A tryptophan on a β-strand of the target, a DNA cytosine methyltransferase from Actinomycetes, offered a broad aromatic surface to a 64-residue minibinder. All structures and shifts in binding described here came from computation, not experiment.

Target sequence: MARRTAPPRYRTETRVLDAADFGHAQHRRRWFLVATRDARVDLTPPAPTFVPATDVLDEHLGKRVTRRLYVADQIEAITDPDVPHLVTYRRHARPRRADQHRLATITAGGNHHAVATVTSDGTAWHRMLTNRECARAQGFDDEHVFVGKAAEVKRQIGNAVPTNIAAWLGTRVADALTTTTHWAA

Starting binder: MSKKEKFEDEVLKLFDENPDPDVLIAVLSEDDDDDVFFVALLTKDDTPYFRITFDDDGDVIISR

Folding the sequences together gives this model.
Amino acid sequence: MARRTAPPRYRTETRVLDAADFGHAQHRRRWFLVATRDARVDLTPPAPTFVPATDVLDEHLGKRVTRRLYVADQIEAITDPDVPHLVTYRRHARPRRADQHRLATITAGGNHHAVATVTSDGTAWHRMLTNRECARAQGFDDEHVFVGKAAEVKRQIGNAVPTNIAAWLGTRVADALTTTTHWAA
Amino acid sequence: MSKKEKFEDEVLKLFDENPDPDVLIAVLSEDDDDDVFFVALLTKDDTPYFRITFDDDGDVIISR
């Protein structure tokens, strides 16, 4: 399509942002588009911080593993006793120490994330992440009330923009839209 | 066309059709398991809000 000779009506900028770079205990990549007419939004990301999964996980071991689970290969690969490991319901995934890694992306559908621990007596323990743990990974505080059945709550959590990204972007947009910067008289 | 391309086209069309907002923010999941998108059109004083989803045929649905 031929380019117009008049000035563009707006500018566009796109970025892929990962919640893990914004202080979340979760890797969560989202594509962002920002279009502006007169405002200019500074999308320079802040310095990244590392927050491990243990910051959002409860300390519960879960249930003793008494039968071979779908994730048995990951549980059997755990070598550090008494340390919770992130286990993902995906083929060929490796267990990851929860104190050294972020959670994988929490989605609106399904429950694919578990914690496994092998205690020093050799007993394996396993549990799924709770909706509260998933909510913390998205930045919701523990006082935030979700309404609905467990699956509806999981969809709300999985569909949310992570709160640290939302706050950062909101600040950058507010700075661009402030009348003291653009319309000081 | 791809899901990302359809989404981008629809959000920019929405921005064109609504000249009062100065900023559009749109968010698309990189994960194919997520079907929900976020769009905000921002004026100096107000923030209109729209949601974009895909129907079973892959066509874009815009709602408030």
């Amino acid at each position: 399509m031929a380019r117009r000779t008049a000035p563009p009506r707006y500018r566009t900028e796109t970025r892929v942002l990962d919640a893990a770079d914004f202080g979340h205990a979760q890797h969560r990549r989202r594509w962002f588009l920002v279009a502006t007419r007169d405002a200019r939004v500074d999308l320079t990301p802040p310095a990244p911080t590392f927050v491990p999964a243990t910051d959002v996980l409860d300390e519960h071991l879960g249930k003793r593993v008494t039968r071979r689970l779908y994730v048995a290969d990951q549980i059997e690969a755990i070598t550090d006793p008494d340390v919770p490991h992130l286990v993902t319901y995906r083929r060929h995934a490796r267990p990851r120490r929860a104190d050294q890694h972020r959670l994988a992306t929490i989605t609106a559908g399904g429950n694919h994330h578990a914690v496994a621990t092998v205690t020093s007596d050799g007993t394996a323990w396993h549990r799924m992440l709770t909706n509260r743990e998933c909510a913390r990974a998205q930045g919701f505080d523990d006082e935030h009330v979700f309404v609905g059945k467990a699956a509806e709550v999981k969809r709300q959590i999985g569909n949310a923009v992570p709160t640290n990204i939302a706050a950062w972007l909101g600040t950058r947009v507010a700075d661009a839209l402030t009348t003291t910067t653009h319309w000081a008289a | 066309m791809s899901k990302k391309e359809k989404f981008e086209d629809e959000v920019l069309k929405l921005f064109d059709e609504n000249p009062d907002p100065d900023v559009l923010i749109a968010v698309l999941s990189e994960d194919d398991d997520d079907d929900v998108f976020f769009v905000a059109l921002l004026t100096k004083d107000d923030t209109p809000y729209f949601r974009i989803t895909f129907d079973d045929d892959g066509d874009v649905i815009i709602s408030r």

The binder's first strand paired with the target backbone at that tryptophan, Trp31, and at Leu33 and Ala35, while its first helix covered target Trp31, Tyr10 and Thr12. This design was the initial running best, and every edit was made to the binder holding that place.

### Mutant 1

Asp16Asn with Leu24Ile was predicted to be severely damaging. In the starting binder, helical Asp16 formed a salt bridge with target Arg9, and strand residue Leu24 lay against target Leu33 and Ala35. The mutant could not be placed reliably, so neither the lost charge nor the altered branching could be singled out.

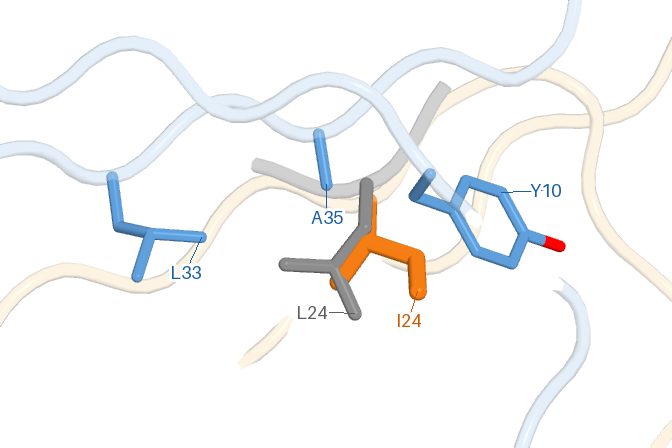
Leu24Ile, with the old side chain gray, the new one orange, and target Tyr10, Leu33 and Ala35 blue. These views use one predicted model apiece and draw its polar contacts as dashes; only those that persist from model to model count as bonds in the text.

### Mutant 2

Two helix edits, Phe7Tyr and Phe15Met, were together predicted to be highly damaging. Binder Phe7 had rested on target Trp31, and binder Phe15 against target Tyr10 and Ala35 through Arg37. An added hydroxyl or a lost ring may have spoiled this fit, but no dependable complex emerged to show how.

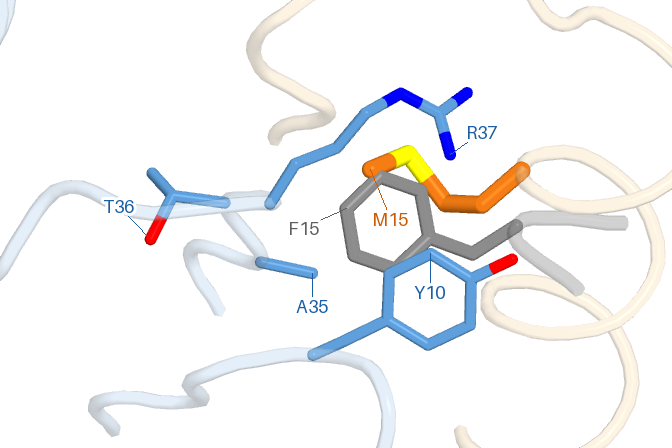
Phe15Met beside target Tyr10, Ala35, Thr36 and Arg37.

### Mutant 3

Lys4Arg with Ala26Gly was predicted to be advantageous, and both were carried forward. In the binder's helix, arginine met target Trp31 as lysine had, perhaps suiting the ring better with its flat, charged tip. In the strand, glycine kept the backbone hydrogen bond to target Leu33 but gave up side-chain contact. Binder Asp34 reached target Thr107, while binder Pro19 and Asp22 lost backbone bonds to target Arg37. These contacts did not clearly explain the gain.

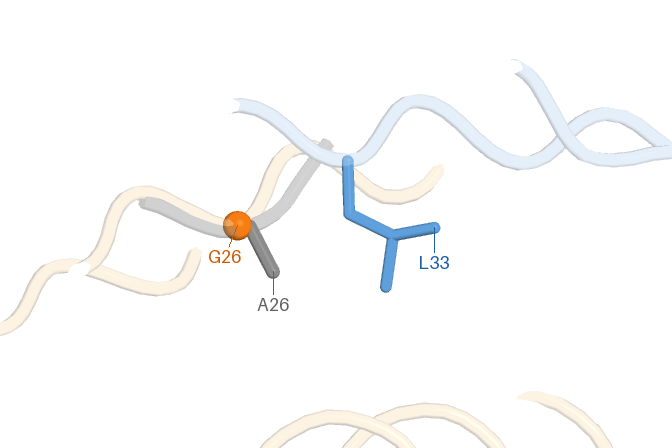
Ala26Gly next to target Leu33.

### Mutant 4

The loop edits Asp34Leu and Lys44Ser were predicted to be damaging relative to the new running best. Binder Asp34 had touched target Thr107 and formed a salt bridge with target Arg30, whereas binder Lys44 only grazed target Leu177. Neither replacement held a contact, and the missing charge pair was a plausible cause.

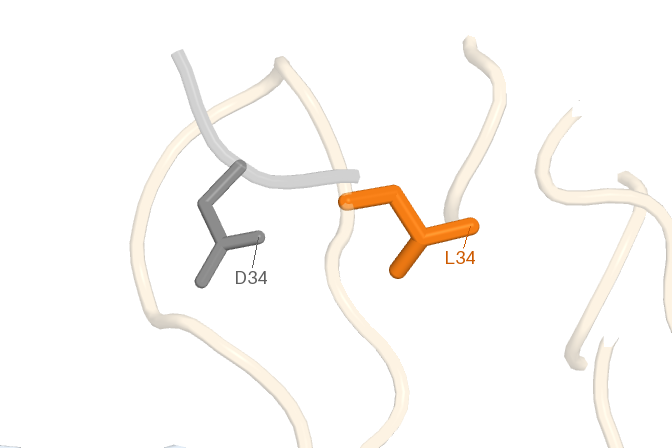
Asp34Leu, with the earlier binder superimposed on the new pose.

### Mutant 5

For Phe7Tyr with Pro19Leu, the predicted effect was severely damaging. Binder Phe7 had contacted target Trp31, and the loop proline had brushed target Arg37. No trustworthy arrangement was found. A second setback involving Phe7Tyr cast suspicion on the hydroxyl, although removing proline could also have loosened the loop.

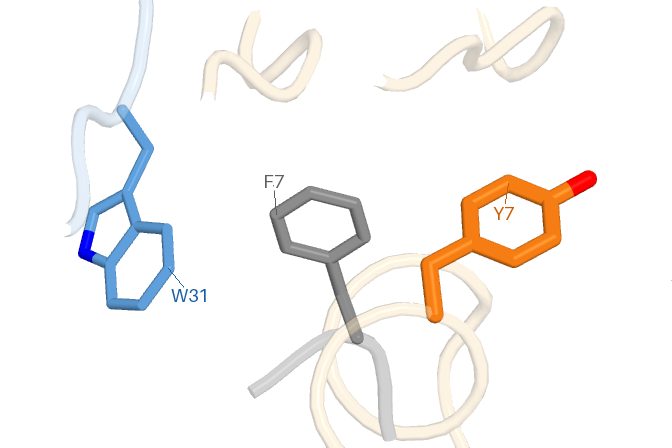
Phe7Tyr alongside target Trp31.

### Mutant 6

Combining Leu24Gly and Lys44Asn was predicted to be damaging. Glycine preserved the strand's backbone bond to target Ala35 but lost leucine's nonpolar contact with target Leu33 and Ala35, probably leaving that patch less well covered. The loop asparagine lost lysine's marginal contact with target Leu177, and binder Glu8 moved from target Trp31 to Leu33.

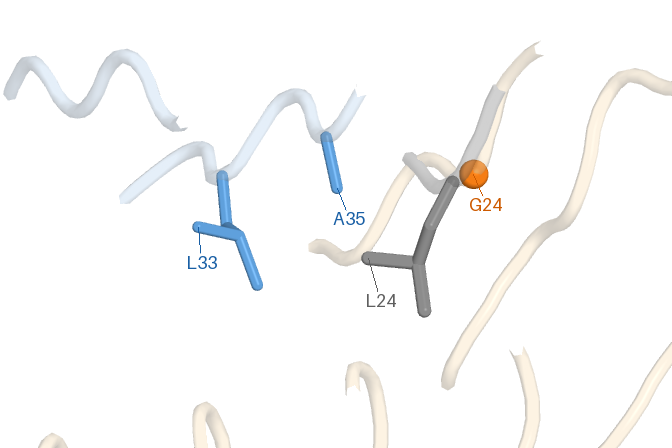
Leu24Gly near target Leu33 and Ala35.

### Mutant 7

Glu8Tyr and Asp56Trp were jointly predicted to be very damaging. Binder position 8, in the helix, left target Trp31 for the target's Arg4, and binder loop position 56 lost a salt bridge with target Arg155. The binder moved, and its Leu12 parted from target Tyr10, Thr12 and Leu33, suggesting that the original arrangement could not accommodate one or both aromatics.

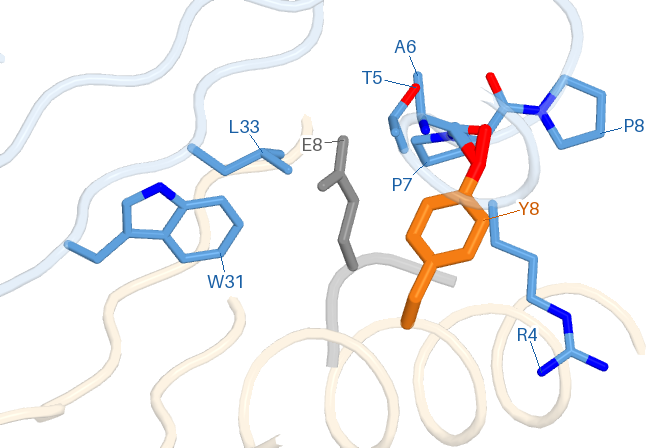
Glu8Tyr with target Arg4 through Pro8, Trp31 and Leu33.

### Mutant 8

The loop edits Asp31Glu and Val36Tyr were predicted to be advantageous and entered the running best. Binder position 31 had no lasting partner before or after. At binder position 36, valine had touched only target Asn159, whereas tyrosine also hydrogen-bonded to that residue's backbone and lay against target Arg30. Binder Phe38 gained contact with target Val161. Tyrosine's reach and hydrogen bonding made it the likelier contributor, though it was not tested alone.

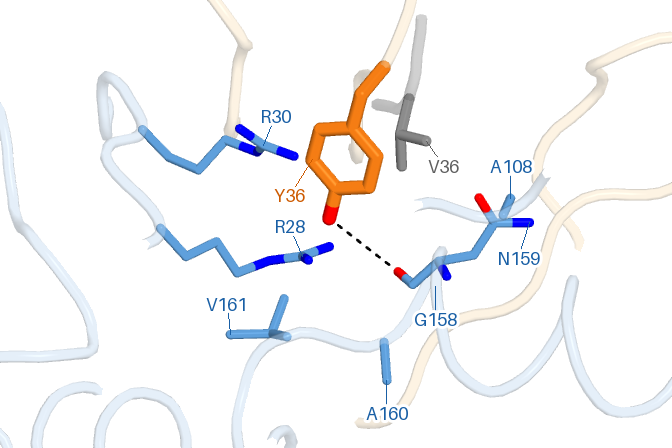
Val36Tyr among target residues including Arg30, Asn159 and Val161.

### Mutant 9

Val23Ile with Leu28Phe, both in the pairing strand, was predicted to be strongly damaging. Binder Val23 had nestled against target Val173 and Leu177; isoleucine kept Leu177 but exchanged Val173 for target Thr36 and Ala39. Phenylalanine retained leucine's contacts with target Trp31. The added bulk may have driven the accompanying displacement, in which binder Asp34 lost its salt bridge to target Arg30.

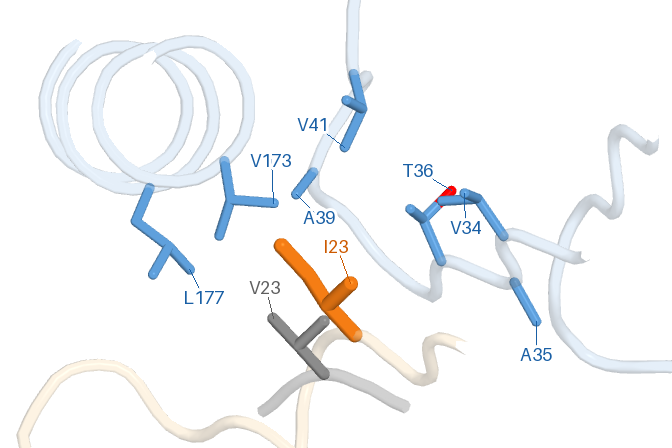
Val23Ile near target Thr36, Ala39, Val173 and Leu177.

### Mutant 10

Paired instead with Ile25Val, Val23Ile again gave a mutant predicted to be severely damaging. Binder Ile23 once more missed target Val173, while the shortened strand residue 25 still reached target Leu169. The binder settled differently, and its Tyr36 lost the hydrogen bond to target Asn159. The shared edit was suspect, but not isolated.

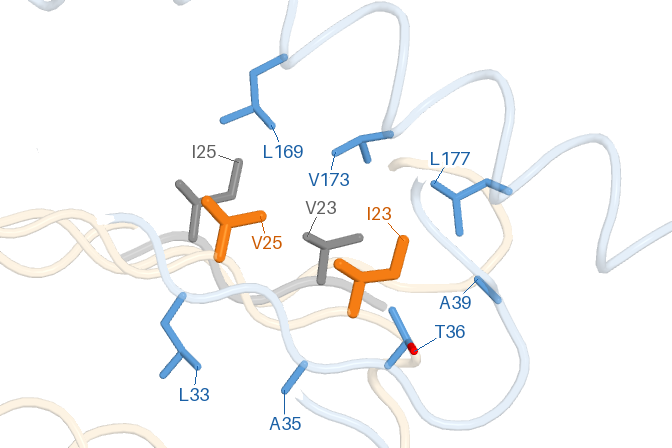
Val23Ile and Ile25Val with target Thr36, Leu169, Val173 and Leu177.

### Mutant 11

Asn18Asp plus Pro19Tyr was predicted to be highly damaging. Both original loop residues had made backbone hydrogen bonds to target Arg37, and neither replacement engaged the target consistently, possibly because the loop changed shape. The repositioned binder gained a salt bridge from its Asp20 to target Arg37, but its Tyr36 no longer bonded to target Asn159.

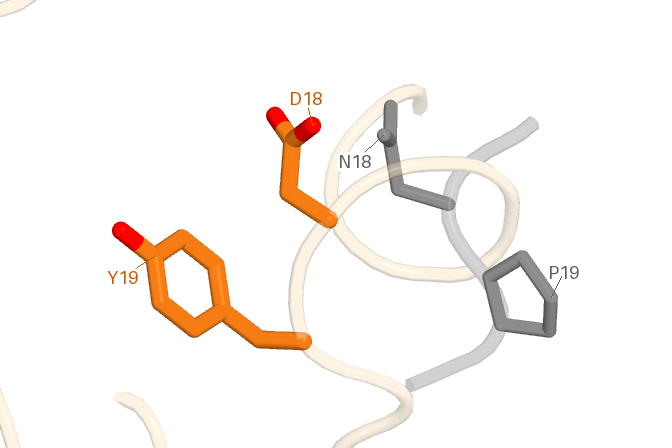
Asn18Asp and Pro19Tyr, with the previous binder overlaid on the new pose.

### Mutant 12

The predicted effect of Val23Tyr with Glu30Asn was very damaging. The strand tyrosine kept valine's partners, target Val173 and Leu177, and added target Thr36, while binder loop position 30 traded target Trp31 for a hydrogen bond to the backbone of target Arg29. The binder slid, perhaps to fit the ring, and its Asp34 and Tyr36 lost interactions with target Arg30.

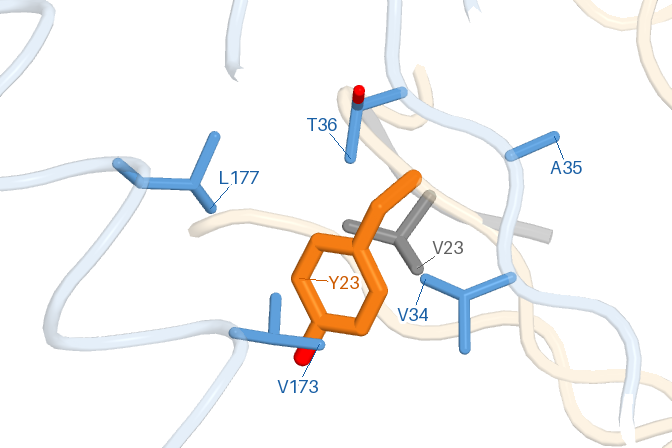
Val23Tyr beside target Thr36, Val173 and Leu177.

### Mutant 13

Arg4Glu and Val23Ala were together predicted to be severely damaging. The helix glutamate still met target Trp31 despite the reversed charge, but alanine only skimmed target Val173 and Leu177, apparently too small to replace valine. The binder shifted, taking its Glu8 and Glu30 away from target Trp31. Either edit could have contributed.

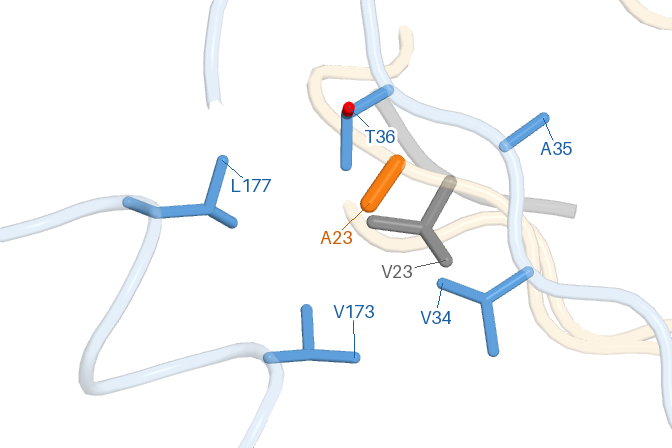
Val23Ala with target Ala35, Thr36, Val173 and Leu177.

### Mutant 14

Pro21Gln with Phe54His was predicted to be tolerated, with essentially no change, and was not retained. The loop glutamine kept proline's backbone hydrogen bond to target Arg37, although binder Pro19 lost its own. Binder position 54, in the third strand, had no regular target partner either way, consistent with the neutral result.

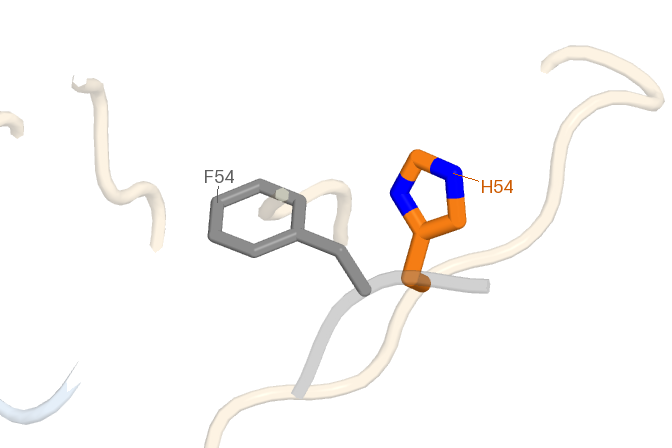
Phe54His, with the earlier binder aligned to the new pose.

### Mutant 15

Asp34Ala with Lys44Glu was predicted to be damaging. Alanine could not sustain the loop's salt bridge to target Arg30, and glutamate lost lysine's faint contact with target Leu177. As in mutant 4, the salt bridge offered the readier explanation, but every mutant that altered binder Lys44 had also fared worse.

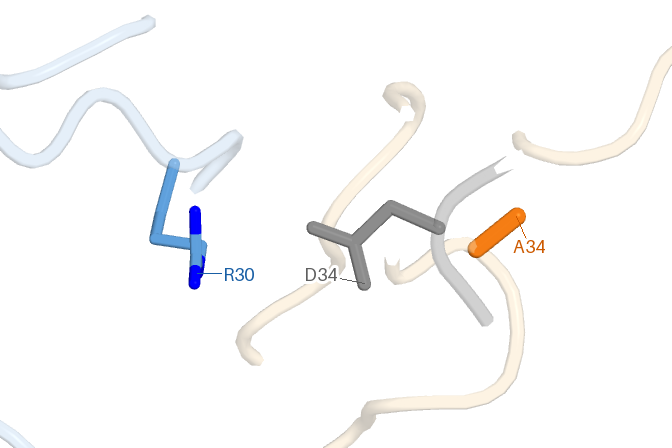
Asp34Ala near target Arg30.

### The overall best and the target's preferences

Mutant 8, carrying Lys4Arg, Ala26Gly, Asp31Glu and Val36Tyr, was the overall best. Its interface was modelled with confidence, and it was predicted to bind far better than the starting design.

Final binder: MSKREKFEDEVLKLFDENPDPDVLIGVLSEEDDDDYFFVALLTKDDTPYFRITFDDDGDVIISR

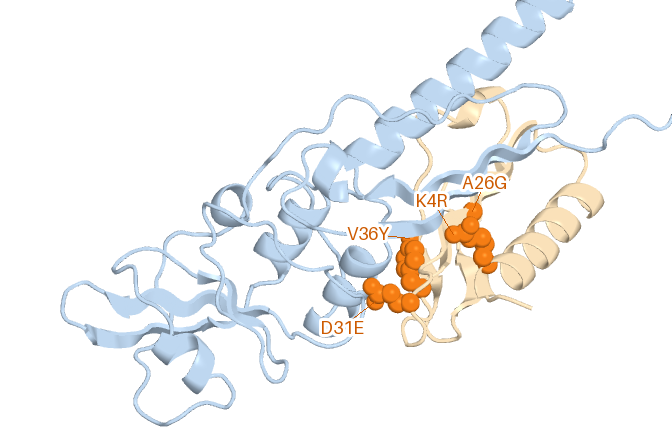
The final complex, with the target pale blue, the binder pale orange and side chains changed from the start as orange spheres.

The predictions favored a binder strand whose positions 24, 26 and 28 paired with the backbone of target Ala35, Leu33 and Trp31. Glycine sufficed at 26, while leucine at 24 supplied nonpolar cover. Valine at binder position 23 appeared well sized for target Val173 and Leu177, since both larger and smaller replacements accompanied large predicted losses. On the binder's helix, the favored arrangement set Arg4, Phe7 and Glu8 against target Trp31, with hydrophobic Leu12 and Phe15 against target Tyr10.

In the binder's loops, the predictions favored an acidic residue at 34 for target Arg30, a tyrosine at 36 spanning target Arg30 and Asn159, and backbone hydrogen bonds to target Arg37. They argued against resizing binder Val23, placing tyrosine at 7, stripping the side chain from 24, or replacing Pro19, Asp34 or Lys44. Because edits always came in pairs, each single-position preference remained an inference.